# Side-chain replacements in a nanobody against a Tribolium UPAR/Ly6 protein

The target, a UPAR/Ly6 domain-containing protein from Tribolium castaneum: MARVYSLKCYYCGSENCESPSEDNCDEEETYCVAVKIDPEKKDTDYVTAMGCATENIAKSTCRDVKQRGEGNCYDCQEDLCNEKLPELK

The starting nanobody (VHH): QVQLVESGGGLAQAGGSLRLSCAASGRTLGLDAMAWFRQPPGKEREFVAAGIWSGGSTYYADSVKGRFTISRDNAKNTVYLQMNSLKPEDTAVYYCAAGFGIGIRRDKYYLYWGQGTQVTVSS

A model of the two together, with the target as the first chain:
Amino acid sequence: MARVYSLKCYYCGSENCESPSEDNCDEEETYCVAVKIDPEKKDTDYVTAMGCATENIAKSTCRDVKQRGEGNCYDCQEDLCNEKLPELK
Amino acid sequence: QVQLVESGGGLAQAGGSLRLSCAASGRTLGLDAMAWFRQPPGKEREFVAAGIWSGGSTYYADSVKGRFTISRDNAKNTVYLQMNSLKPEDTAVYYCAAGFGIGIRRDKYYLYWGQGTQVTVSS
Repeated sequence: MARVYSLKCYYCGSENCESPSEDNCDEEETYCVAVKIDPEKKDTDYVTAMGCATENIAKSTCRDVKQRGEGNCYDCQEDLCNEKLPELK
Repeated sequence: QVQLVESGGGLAQAGGSLRLSCAASGRTLGLDAMAWFRQPPGKEREFVAAGIWSGGSTYYADSVKGRFTISRDNAKNTVYLQMNSLKPEDTAVYYCAAGFGIGIRRDKYYLYWGQGTQVTVSS
């Protein structure tokens, strides 16, 4: 029986990403992601998320967030590599 | 913030069809995923389908694959769930949700939720 090692990522799904929990990814989710946006550009009510993603989702999400100029995003492929939210420019 | 409003629910007969709509308003930039979840009577909420704005990827629960189709209209900022070959077990409140696509099948990863629309399928 073949063993599958799943990636582990930090998770936060709404607020308070300063103390994220740990989440084990599904087999197809080979990236960790961290996202932060300032949709009103007021530097107050940020929208943030961290978690597991498939390659397609990680790359498309980060590309879209950066192209729209309202936030920042990164992805990575090591356990718990998404510990910090990205800085906004 | 983002507001999601579902419509199109109602009563259908087994074997029939319904189309649900989810209109998004407010600041949706950076929210690449839209999904449908449902909560059958007396059961926990479960994943139905999701789509990604960029790239066009779609995801379905096994119980609906081949019968339900998620699609979108970017100009209207609206997502649709076409439900064909309906069965009584499809009876549920259907919720639209929006998020970054992280954990696409798990409801805890979705940031914004609609109020729900009832779908009832009679035998």

The site on the target combined a largely nonpolar strand surface (V33, V35, I37, V47, A49 to C52), a neighbouring helix (N56 to R68) and an acidic edge (D23, D26, E28, E29). In the starting binder, CDR3 residues F100 and I102 lay on the strands, while R106 and K108 paired with the acidic edge. Numbering is sequential along each chain, not an antibody scheme.

All structures and binding changes here were predicted by a model, not measured.

## Step 1: T28A + L29A + K108Y + Y109L

With these four replacements present, the binder's hold was predicted to loosen, and the starting design remained the current lead. The model could not place the variant reliably. Binder K108 and Y109 had both gripped target Y11 and D23, and binder L29 had rested on target E70. Losing those interactions may have mattered, but no single replacement could be blamed.

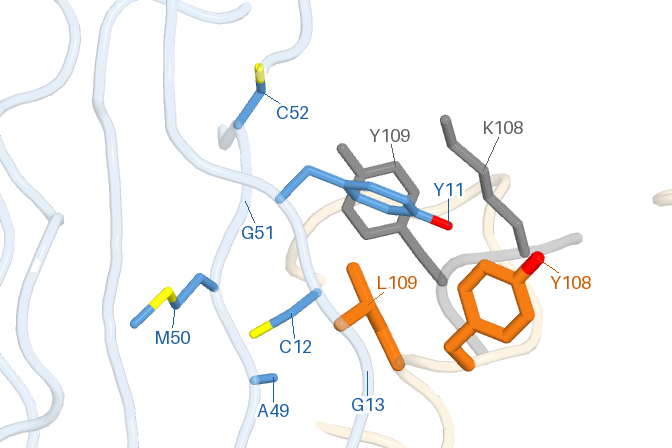
Y109L and K108Y near target Y11 and G51, with old side chains gray, new ones orange and target residues blue. Here and below, any dashes link polar atoms that lie close in one sampled model; the text goes by what most predictions agree on, which may be fewer bonds.

## Step 2: T28D

The modelled interface for T28D was better than the starting one, making this the current lead. The CDR1 threonine had made no consistent contact. Aspartate formed a salt bridge and a backbone hydrogen bond with target R68, so the gain probably came from complementing that helix's positive charge.

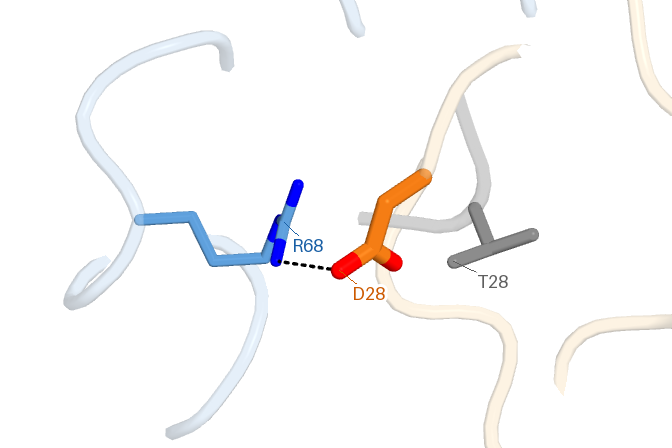
T28D beside target R68.

## Step 3: L29N + I102M

Once the binder acquired L29N + I102M, the complex was predicted to be much more stable, and both were carried forward. Binder M102 kept isoleucine's contacts with target V33, G51 and C52 and added A49 and M50, perhaps because a flexible, unbranched chain settled better on the strands. Binder N29 only grazed target P39, where leucine had packed.

Binder S54 and Y109 gained hydrogen bonds to target S60 and the C52 backbone respectively, while binder D28 lost its backbone bond to R68. The two replacements' contributions could not be separated.

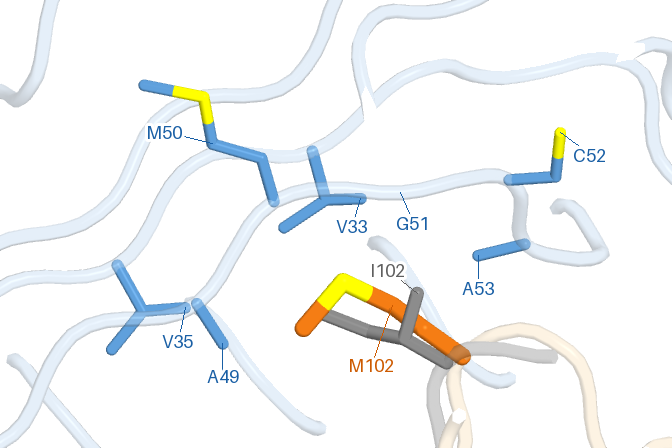
I102M over target V33, V35 and A49 to A53.

## Step 4: G101A + M102L

The G101A + M102L variant was predicted to bind more weakly than the current lead and was dropped. In CDR3, A101 pressed on target I57, which glycine had only brushed, and L102 fell short of target C52. Binder F100 lost its packing on target T61, and binder S54 its bond to S60, suggesting that the loop had been nudged.

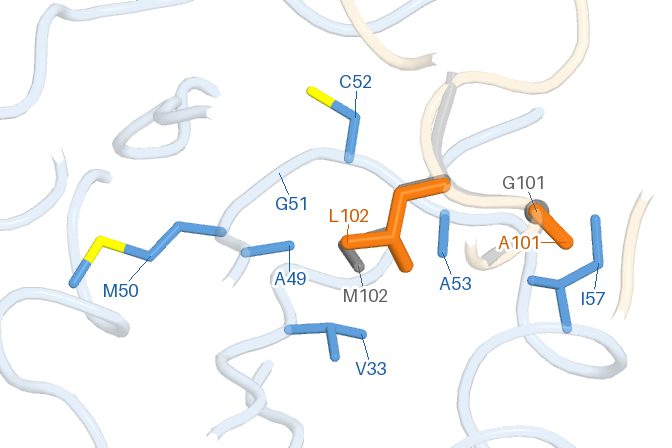
M102L and G101A near target V33, A49 to A53 and I57.

## Step 5: M102L

One would expect M102L alone to bind about as tightly as the current lead, which kept its methionine. Leucine still covered target V33 and A49 to G51, so packing on C52 seemed dispensable. That pointed to G101A as the likely problem in step 4.

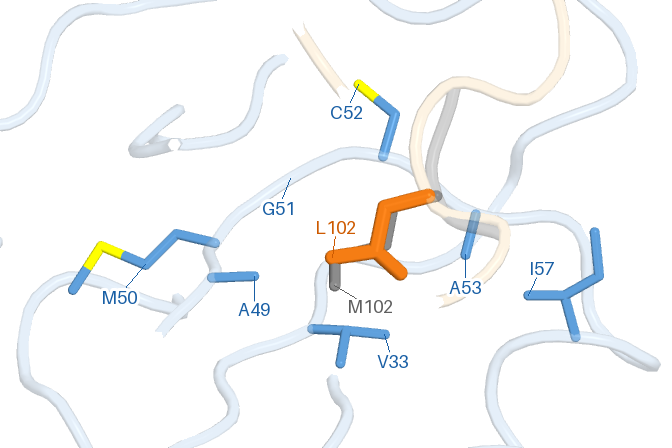
M102L against target V33 and A49 to A53.

## Step 6: S57L

With S57L present, the predicted hold stayed about the same, and serine was retained. This CDR2 position traded a hydrogen bond to target N56 for packing against it, apparently an even exchange.

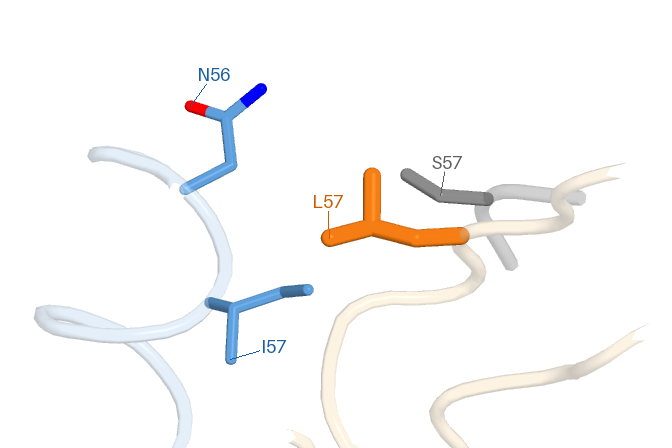
S57L beside target N56 and I57.

## Step 7: G101A + L111F

The modelled interface for G101A + L111F was far worse than that of the current lead, and the pair was discarded. Binder F111, late in CDR3, spread from target G13 onto S14 and A49, while A101 only skimmed target I57 and T61. The same F100 and S54 contacts vanished as in step 4, again casting suspicion on the alanine.

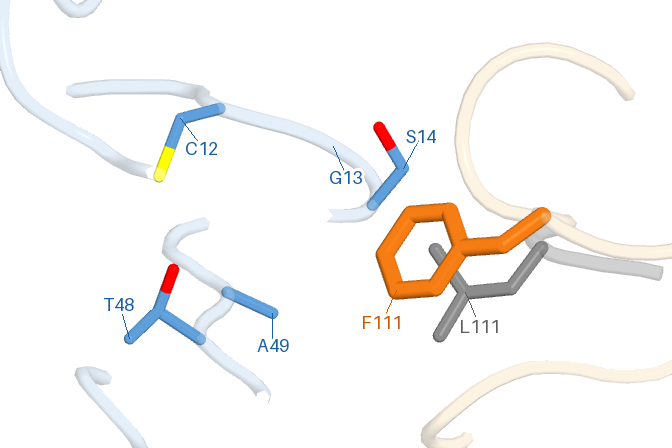
L111F near target G13, S14 and A49.

## Step 8: G103S

On acquiring G103S, the complex was predicted to become much less stable, so glycine stayed. Serine kept the backbone-to-backbone hydrogen bond with target C52 and added a bond to target E29. However, binder M102 came off C52, and binder I104 off target I57. A side chain here probably strained the loop where it paired with the strand, outweighing the extra bond.

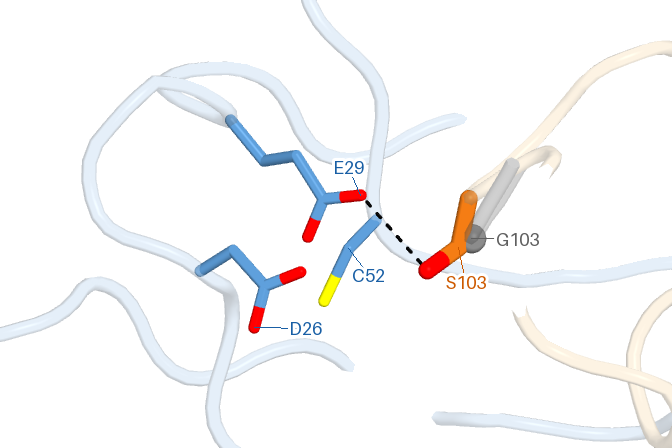
G103S among target D26, E29 and C52.

## Step 9: S57T

The S57T variant would presumably bind on par with the current lead, and it was not adopted. Threonine lost serine's hydrogen bond and hardly reached target N56, suggesting that the bond contributed little.

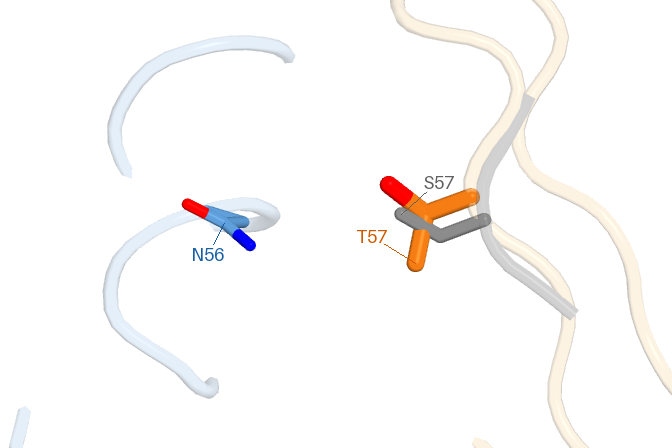
S57T next to target N56.

## Step 10: D28S + N29E + D32N + I52S

One would expect this variant to bind more tightly, and it became the current lead. Binder D32 in CDR1 had sat close to target D64, like charge against like. Neutral N32 removed that repulsion, kept the hydrogen bond to target S60, and both bonded to and packed on T61.

Binder S28 gave up the R68 salt bridge, binder E29 packed on target P39, and the smaller binder S52 largely withdrew from target I57. Elsewhere in CDR2, G55 and S57 gained contacts with target N56, and Y59 bonded to target T54, although binder S54 lost its bond to S60 and I104 its packing on I57. Charge relief was a plausible contributor, but was never tested alone.

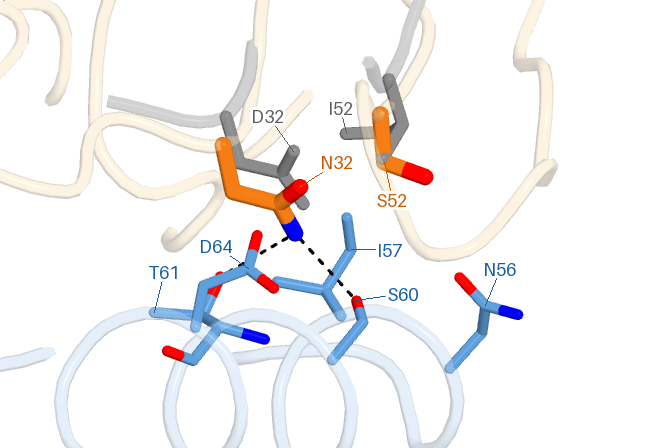
D32N and I52S along target N56, I57, S60, T61 and D64.

## Step 11: M102L + G103S

With M102L + G103S present, the hold was predicted to loosen, and neither was kept. Binder S103 again bonded to target E29 and now packed on C52, which L102 had left. Binder N32 lost its S60 bond and T61 packing, and binder G55 its bond to N56. Since leucine alone had been neutral, serine was the likelier cause.

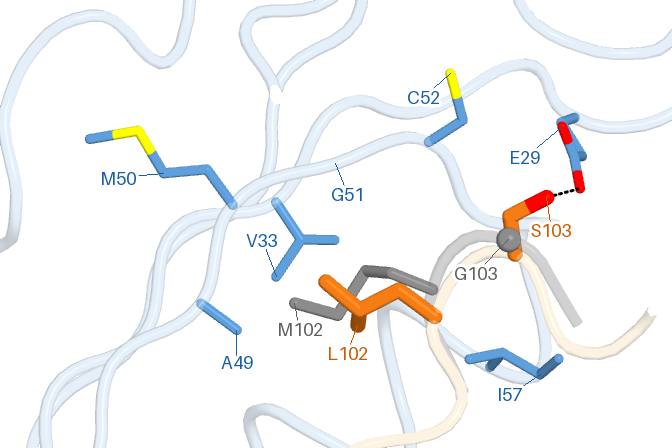
M102L and G103S near target E29, V33 and A49 to C52.

## Step 12: M102L + L111F

The modelled interface for M102L + L111F roughly equalled that of the current lead, which stayed in place. Binder L102 again missed target C52, while F111 packed on target G13, S14 and V47, which L111 had only grazed. The ring seemed tolerated, further implicating G101A in step 7.

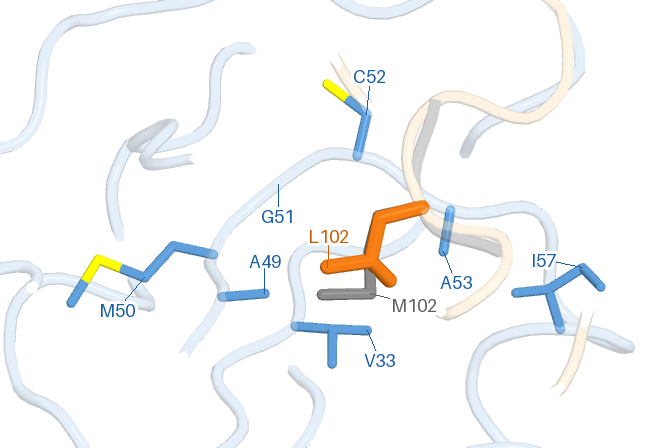
M102L over target V33 and A49 to A53.

## Step 13: S54L + Y59M + G103H + R106Y

After these replacements, the complex was predicted to be far less stable, and all four were dropped. Binder Y106 forfeited arginine's salt bridges to target D23 and E29. In CDR2, L54 swapped a hydrogen bond to target D64 for packing, and M59 lost tyrosine's hold on target E28, T54 and I57. Binder H103 made new bonds to target N24 and E29, apparently without offsetting those losses.

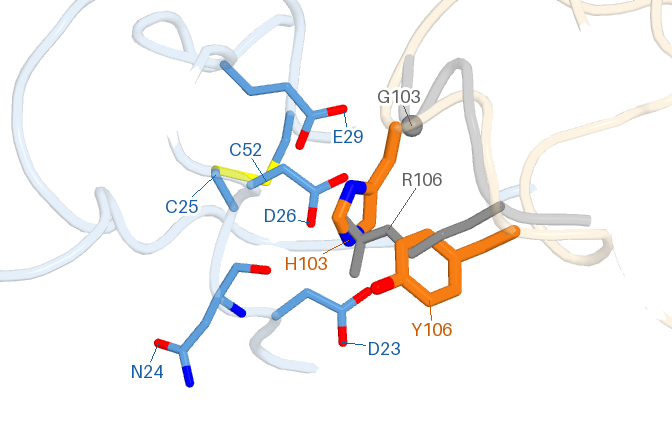
G103H and R106Y near target D23 to D26, E29 and C52.

## Step 14: M102F

The M102F variant would presumably bind about as well as the current lead, so methionine remained. The ring reached target V35 and T61 but left C52. This patch seemed to accept several bulky nonpolar shapes without rewarding extra size.

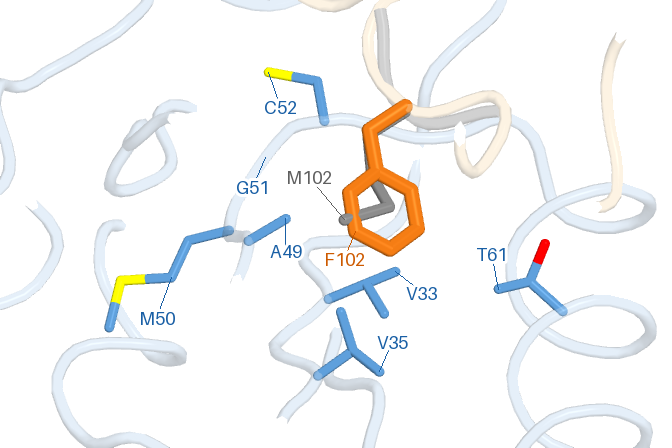
M102F against target V33, V35, A49 to C52 and T61.

## Step 15: S57L + M102L

One would expect S57L + M102L to bind about as tightly as the current lead, which was unchanged. Binder L57 packed on target N56 without serine's hydrogen bond, and L102 stopped short of target C52. Both were tolerated together, as they had been separately.

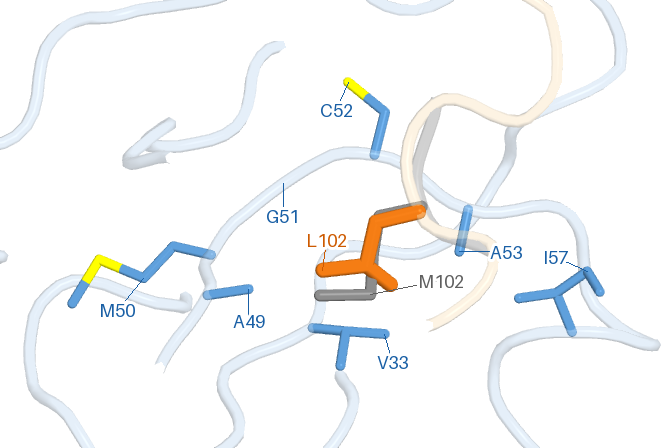
M102L beside target V33, A49 to A53 and I57.

## Step 16: S28E + S57W + G101M + R105K

With this set present, the hold was predicted to loosen sharply, and it was discarded. Binder W57 moved from target N56 to I57, while binder M101 pressed on I57 and T61. Binder N32, G55 and Y59 each lost a contact, suggesting crowding along the helix. Binder K105 preserved the salt bridge to target E28, and the binder's own E28 found no stable partner.

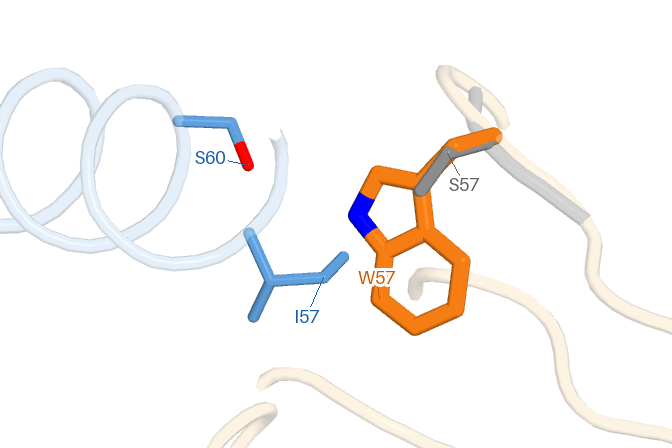
S57W near target I57 and S60, with the old binder laid onto the new pose.

## Step 17: R27A + F100V + G101A + R106F

The modelled interface for this variant was far worse than that of the current lead, so it was set aside. With no reliable pose, only the old contacts offered clues. Binder F100 had spanned target V35, I37, V47, A49 and T61, probably too much for valine, and phenylalanine could not replace the salt bridges of binder R106. Binder R27 had been peripheral, and G101A was already suspect.

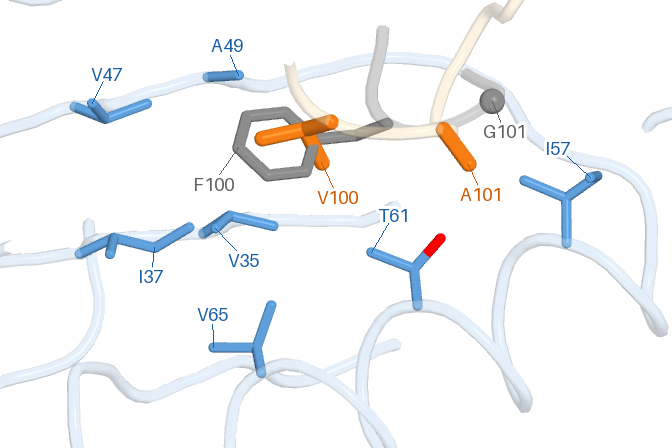
F100V and G101A near target V35, I37, V47, A49, I57 and T61.

## Step 18: N32L + G101L + I104K + K108N

With these replacements, the complex was predicted to be much less stable, and none was kept. The binder shifted: L101 took the patch around target V33 and A49 to G51, and M102 moved onto target I57. Binder L32 packed on target I37 and V65 instead of bonding to S60 and T61. Binder N108 lost lysine's salt bridge to target D23, and K104 made no lasting contact. The new greasy contacts apparently did not repay the lost polar ones.

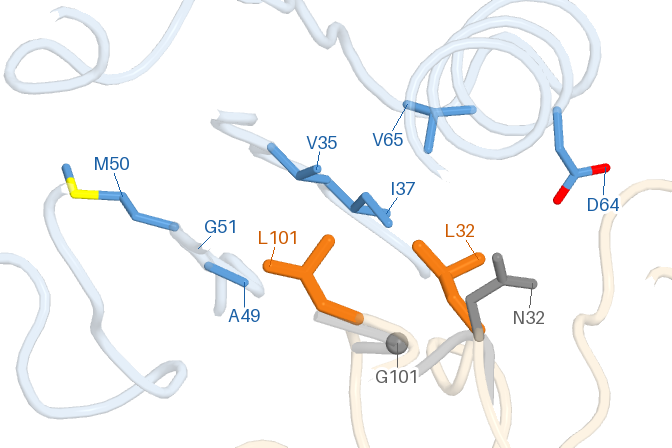
N32L and G101L near target V35, I37, A49 to G51 and V65, with the old binder laid onto the new pose.

## The final design

The best design came from step 10 and differed from the start by T28S + L29E + D32N + I52S + I102M. Its interface was modelled with confidence and its predicted binding was far better.

Its sequence: QVQLVESGGGLAQAGGSLRLSCAASGRSEGLNAMAWFRQPPGKEREFVAAGSWSGGSTYYADSVKGRFTISRDNAKNTVYLQMNSLKPEDTAVYYCAAGFGMGIRRDKYYLYWGQGTQVTVSS

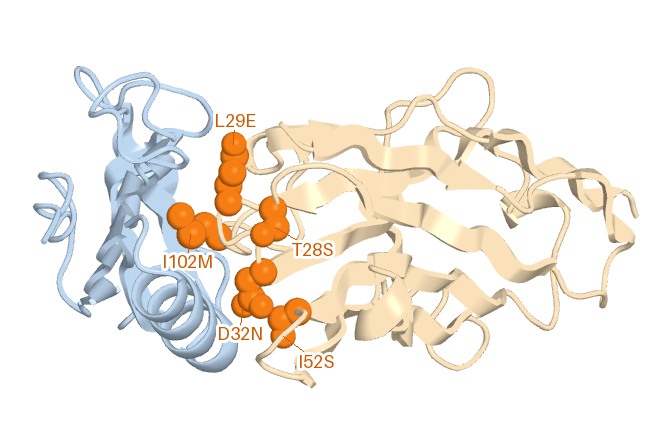
The final complex, with the target pale blue, the binder pale orange and side chains that differ from the start as orange spheres.

## What this target wants

The predictions favored a CDR3 that laid nonpolar side chains on the target's strands: phenylalanine at binder position 100, and methionine, leucine or phenylalanine at 102. They favored glycine at 101 and 103, since every variant with a side chain at either fared worse, even when it added contacts.

The favored design also met the target's acidic edge with binder R105, R106 and K108, and held target Y11 and D23 with Y109. Along the helix it used neutral, polar N32, supported by S54, G55 and Y59. Evidence for these positions, and for F100, came from contacts and combined replacements only.

Binder position 57 accepted serine, threonine or leucine, and 111 leucine or phenylalanine. An acid at 28 helped early, but a better design did without it. The predictions argued against crowding the CDR3 glycines, and more tentatively against stripping that loop's positive charges or placing an acid beside target D64.